Nanobody design against flagellar protein FliL

The target is FliL from Desulfonispora thiosulfatigenes, a protein associated with the bacterial flagellar motor. The site considered here combines helix, strand and loop, with acidic and basic side chains set among small hydrophobic ones. The binder is a 120-residue nanobody (VHH).

Target sequence: MIFLLPLMLLGASYGYFYGIKGDDQAAAVDIKDIKQYPMDSFTANLADMGQTRYIRTSITLEYLDKKAAEELDIKKHRLNDIIITSLREKTVSDLDSPEKTQKLKNELLSKINSELTKGKLTGLYFNEFIIQ

Starting binder: QVQLQESGGGLVQPGGSLRLSCTASESLSNIYVMGWYRQISGKERELVARIKIGEGDTDYSDSVKGRFTITRDNTKNTVYLQMNSLKRGDTAVYYCNALAFEDVGLTYIWGQGTQVTVSS

All structures and binding effects described here are computed; none is a laboratory measurement. Residues are numbered sequentially along each chain, not by an antibody scheme. Each variant is made from, and compared with, the best design so far, called the reference. The first reference is the starting binder, which has no reliable modelled position on the target.

Variant 1. With L99R in place in CDR3, the target is predicted to be engaged worse than by the reference. The replacement exchanges a hydrophobic side chain for a long, positively charged one. Neither design docks convincingly, so there are no contacts to explain the difference. L99 stays.

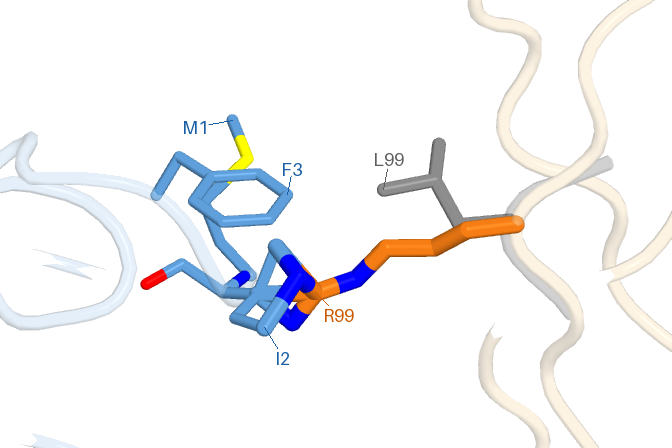
L99R near target M1, I2 and F3, with the old binder laid onto the new pose; the old side chain is gray, the new one orange and the target blue. These views use one predicted model apiece and draw its polar contacts as dashes; a bond that most other predictions lack is treated as absent in the text.

Variant 2. Versus the reference, the variant with V33I in CDR1 and F101E in CDR3 is probably the weaker binder. One replacement slightly enlarges a branched side chain, and the other trades an aromatic ring for an acid. The placement remains uncertain, so the cause is unknown. Neither is kept.

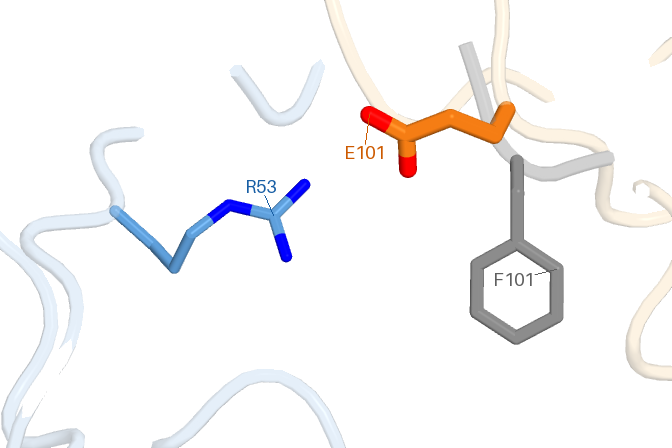
F101E near target R53, with the old binder laid onto the new pose.

Variant 3. As far as binding the target goes, V33R in CDR1 together with Y108I in CDR3 is predicted to be beneficial. A credible complex now appears. Binder R33 hydrogen bonds to the backbone of target A27, and binder I108 rests against target D24. Arginine has reach and hydrogen-bond donors that valine lacks, while isoleucine may fit where tyrosine is too bulky, but their contributions cannot be separated. This becomes the reference.

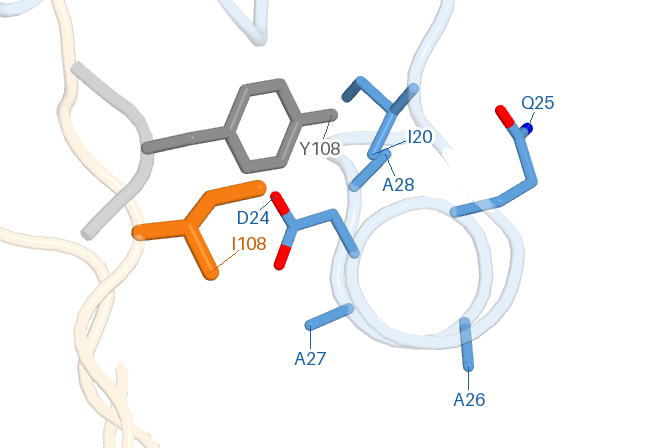
Y108I beside target I20 and the stretch from D24 to A28.

Variant 4. The CDR3 pair L99I and F101Y, compared with the reference, is predicted to enhance affinity for the target. Binder L99 lies against target A27, whereas I99 meets V29, which binder Y32 now also reaches. The ring at binder position 101 keeps its contact with target K120 and adds G119. Together these conservative replacements seem to improve the fit around V29 and the G119–K120 loop. Both are carried forward.

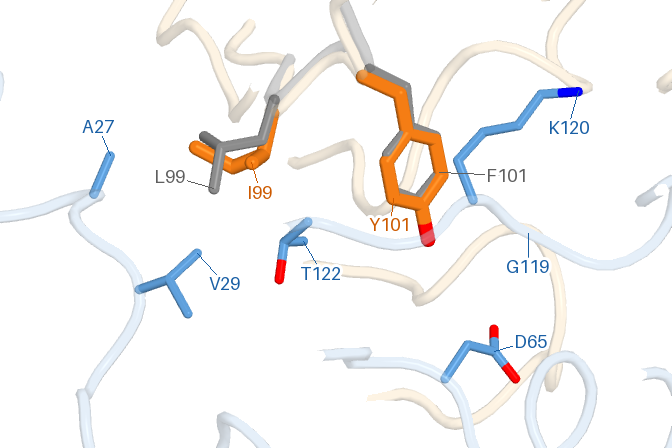
F101Y and L99I with target A27, V29, D65, G119, K120 and T122.

Variant 5. With Y32R in CDR1 and E55A in CDR2, the target is predicted to be engaged far worse than by the reference. Binder Y32 covers target V29 and L64, a hydrophobic patch that probably suits a ring better than a charge. Binder E55 lies along target D65 and K66, hydrogen bonding to D65 through its own backbone and also to the backbone of K66. Alanine removes the charge clash with D65 but gives up most of the side chain. The variant has no dependable pose, and either replacement could be responsible. Both are dropped.

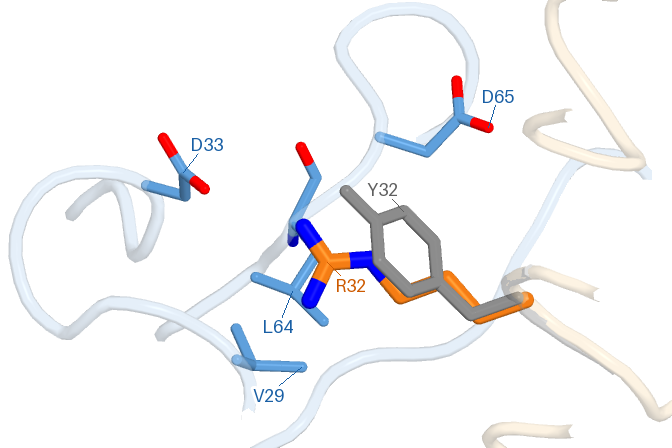
Y32R near target V29, D33, L64 and D65, with the variant laid onto the earlier design's pose.

Variant 6. Versus the reference, the variant with G105D and I108V, both in CDR3, is probably a much weaker binder. In the reference, binder G105 grazes target T122, and I108 sits against D24 and A28. Aspartate may crowd the loop or restrict a turn that glycine allows, and valine offers less packing surface. The model no longer settles on a binding position, and the reference stands.

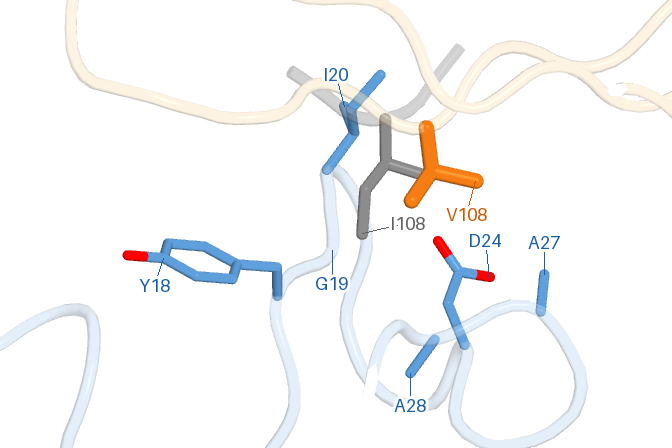
I108V with target Y18, G19, I20, D24, A27 and A28.

Variant 7. As far as binding the target goes, V104F in CDR3 is predicted to be about neutral. Binder V104 contacts target N106 and L109 on a helix, while phenylalanine contacts only N106. The position appears to tolerate a larger hydrophobic group without profiting from it. V104 stays.

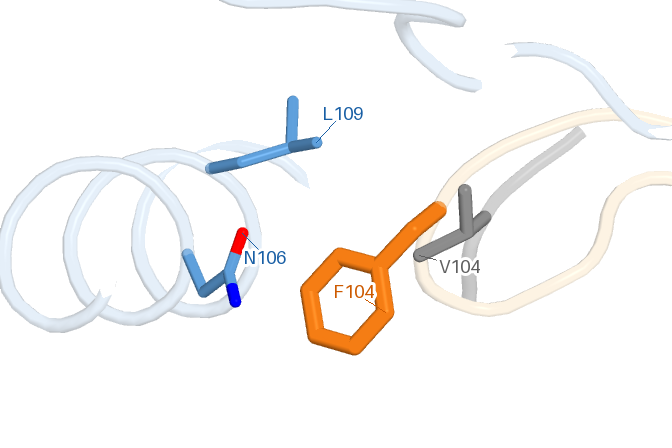
V104F beside target N106 and L109.

Variant 8. The CDR3 pair I99P and Y101E, compared with the reference, is predicted to reduce affinity sharply. The replacements remove the isoleucine lying on target V29 and the ring lying on G119 and K120, and no convincing complex remains. Proline may distort the base of the loop, and glutamate cannot supply a flat packing face, even though a target lysine is nearby. Neither is kept.

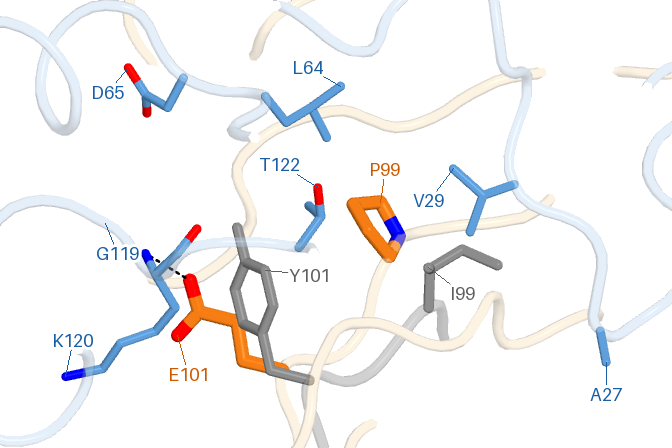
Y101E and I99P with target A27, V29, L64, D65, G119, K120 and T122.

Variant 9. With G54E in CDR2 and Y101R in CDR3, the target is predicted to be engaged worse than by the reference. Binder R101 forms a salt bridge with target D65 and still meets K120, but loses G119. Binder position 54 makes only glancing contacts, with target D65 and K67 as glycine, and with D65 and K118 as glutamate. Binder V104 also loses target N106. The salt bridge apparently does not make up for the lost packing, the extra acid beside D65, or both. The reference is unchanged.

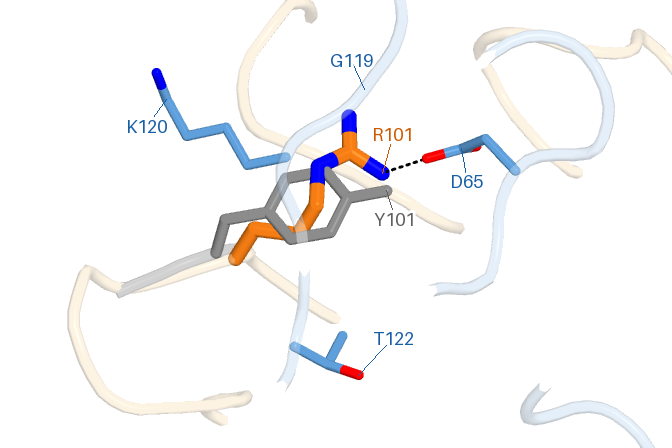
Y101R with target D65, G119, K120 and T122.

Variant 10. Versus the reference, the variant with R33I in CDR1 and E55D in CDR2 is probably a far weaker binder. Isoleucine cannot reproduce arginine's side-chain hydrogen bond to the backbone of target A27. Aspartate keeps the negative charge near target D65 but may be too short to reach the K66 backbone. No reliable placement survives the pair, and both are discarded.

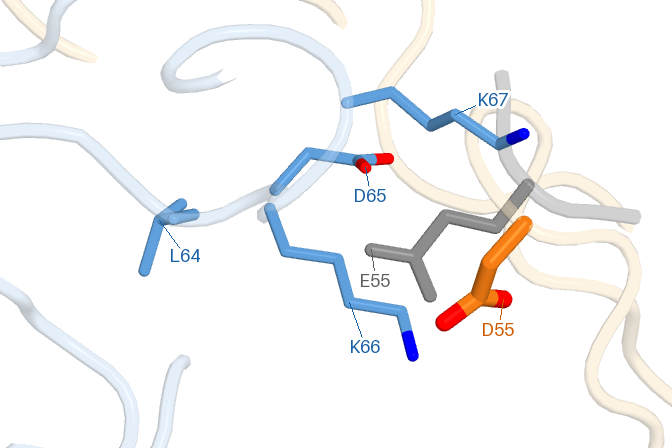
E55D beside target L64, D65, K66 and K67.

Variant 11. As far as binding the target goes, E55S in CDR2 with L106R in CDR3 is predicted to be strongly detrimental. Binder L106 nestles against target V29, L64 and T122, a largely nonpolar spot where arginine's charge would probably be poorly accommodated. Serine, like alanine and aspartate, shortens the side chain facing target D65 and K66. The docking again becomes uncertain, with no way to apportion the loss. The reference stands.

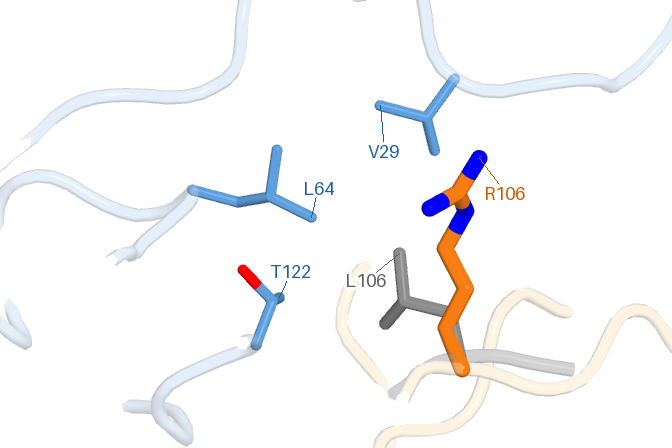
L106R near target V29, L64 and T122, with the variant laid onto the earlier design's pose.

Variant 12. L106V in CDR3, compared with the reference, is predicted to enhance affinity for the target. Valine itself touches less than leucine, leaving target V29 and only brushing L64 and T122. The gains lie elsewhere: binder G105 forms a backbone-to-backbone hydrogen bond with target T122, the backbone of binder G54 bonds to target D65, and binder Y32 also meets D65. Binder V104 loses target N106. The smaller, still nonpolar side chain may let neighbouring residues settle closer. This becomes the reference.

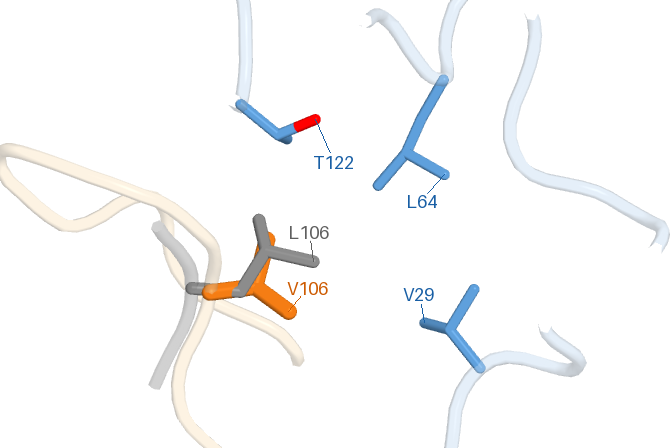
L106V with target V29, L64 and T122.

Variant 13. With Y101F in place in CDR3, the target is predicted to be engaged worse than by the reference. Both rings lie against target G119, K120 and T122, but the hydrogen bond from the binder G54 backbone to target D65 disappears. Only a hydroxyl has been removed, so that group may help organize the polar surroundings of D65, although the effect seen here is indirect. Y101 stays.

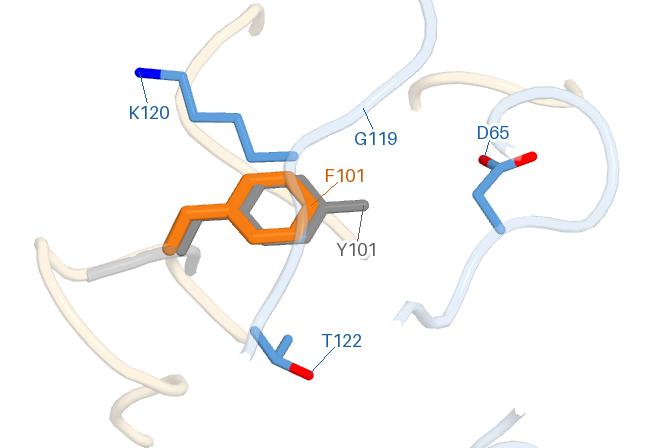
Y101F with target D65, G119, K120 and T122.

Variant 14. Versus the reference, the variant with G54R in CDR2 and E102T in CDR3 is probably the stronger binder. In place of glycine's backbone hydrogen bond, binder R54 makes a salt bridge with target D65 and lies against D65 and K118. Binder T102 lightly touches target N113 and K120, where glutamate has no lasting contact. Binder Y101 now hydrogen bonds to target D65, the D103 backbone bonds to N113, and V104 regains N106. In exchange, binder E55 stops packing against target D65, I99 leaves V29, and G105 loses its bond to T122. Pairing a positive charge with D65 is a plausible source of the gain, but neither replacement is tested alone. Both are carried forward.

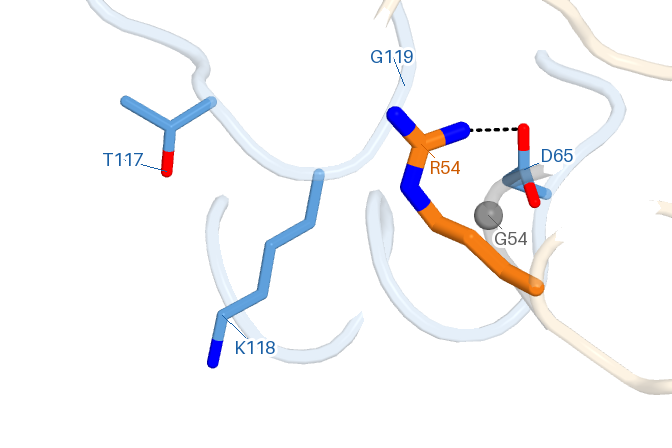
G54R with target D65, T117, K118 and G119.

Variant 15. As far as binding the target goes, R50N in CDR2 with Y101R in CDR3 is predicted to be very detrimental. Binder R50 has no persistent target contact, so any effect there is probably indirect. Binder Y101 both hydrogen bonds to target D65 and covers G119, K120 and T122. Arginine may fill that double role poorly, especially with binder R54 already paired to D65. The variant lacks a trustworthy pose and is dropped.

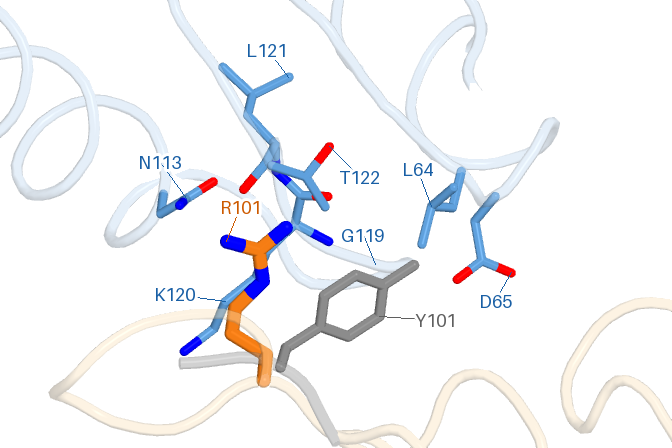
Y101R near target D65, N113 and G119 to T122, with the variant laid onto the earlier design's pose.

The best design overall is variant 14, carrying V33R, G54R, L99I, F101Y, E102T, L106V and Y108I. It is predicted to bind far better than the starting binder, with a confidently modelled interface.

Final binder: QVQLQESGGGLVQPGGSLRLSCTASESLSNIYRMGWYRQISGKERELVARIKIREGDTDYSDSVKGRFTITRDNTKNTVYLQMNSLKRGDTAVYYCNAIAYTDVGVTIIWGQGTQVTVSS

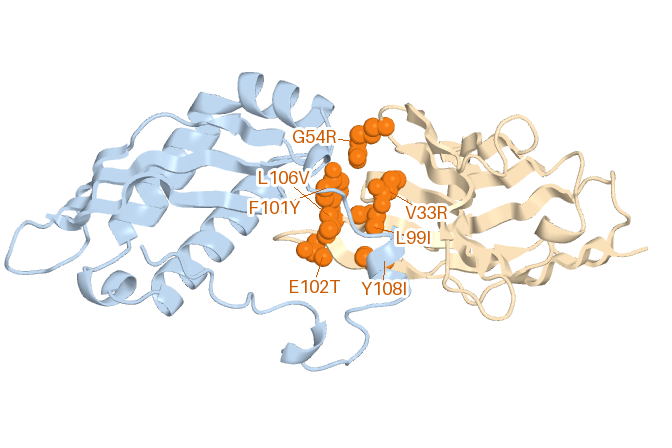
The final complex, with the target pale blue, the binder pale orange and side chains that differ from the start shown as orange spheres.

On this target, the predictions favor a binder that grips both the D23–A27 helix and the loops around D65 and K120. At the helix, they favor a long hydrogen-bond donor at binder position 33 for the A27 backbone and isoleucine at 108 against D24 and A27. The binder framework contributes too, although it is never varied: Y37 lies on target A26 and A27, R45 forms a salt bridge with D23, and W110 packs against D23 and A27 and hydrogen bonds to D24.

Around target L64, D65 and K66, the favored binder residues are an aromatic at 32, arginine at 54 and glutamate at 55, despite that glutamate's like charge with D65. Tyrosine is preferred at binder 101, where its ring covers target G119, K120 and T122 and its hydroxyl can reach D65. At binder 106, valine does better than leucine, and at 104 valine is enough for the helix bearing target N106 and L109.

The predictions argue against phenylalanine at binder 101 and arginine at 99. More tentatively, since the evidence comes from paired replacements, they also disfavor charged side chains at 32, 101, 105 and 106, proline at 99, and shorter side chains at 33, 55 and 108.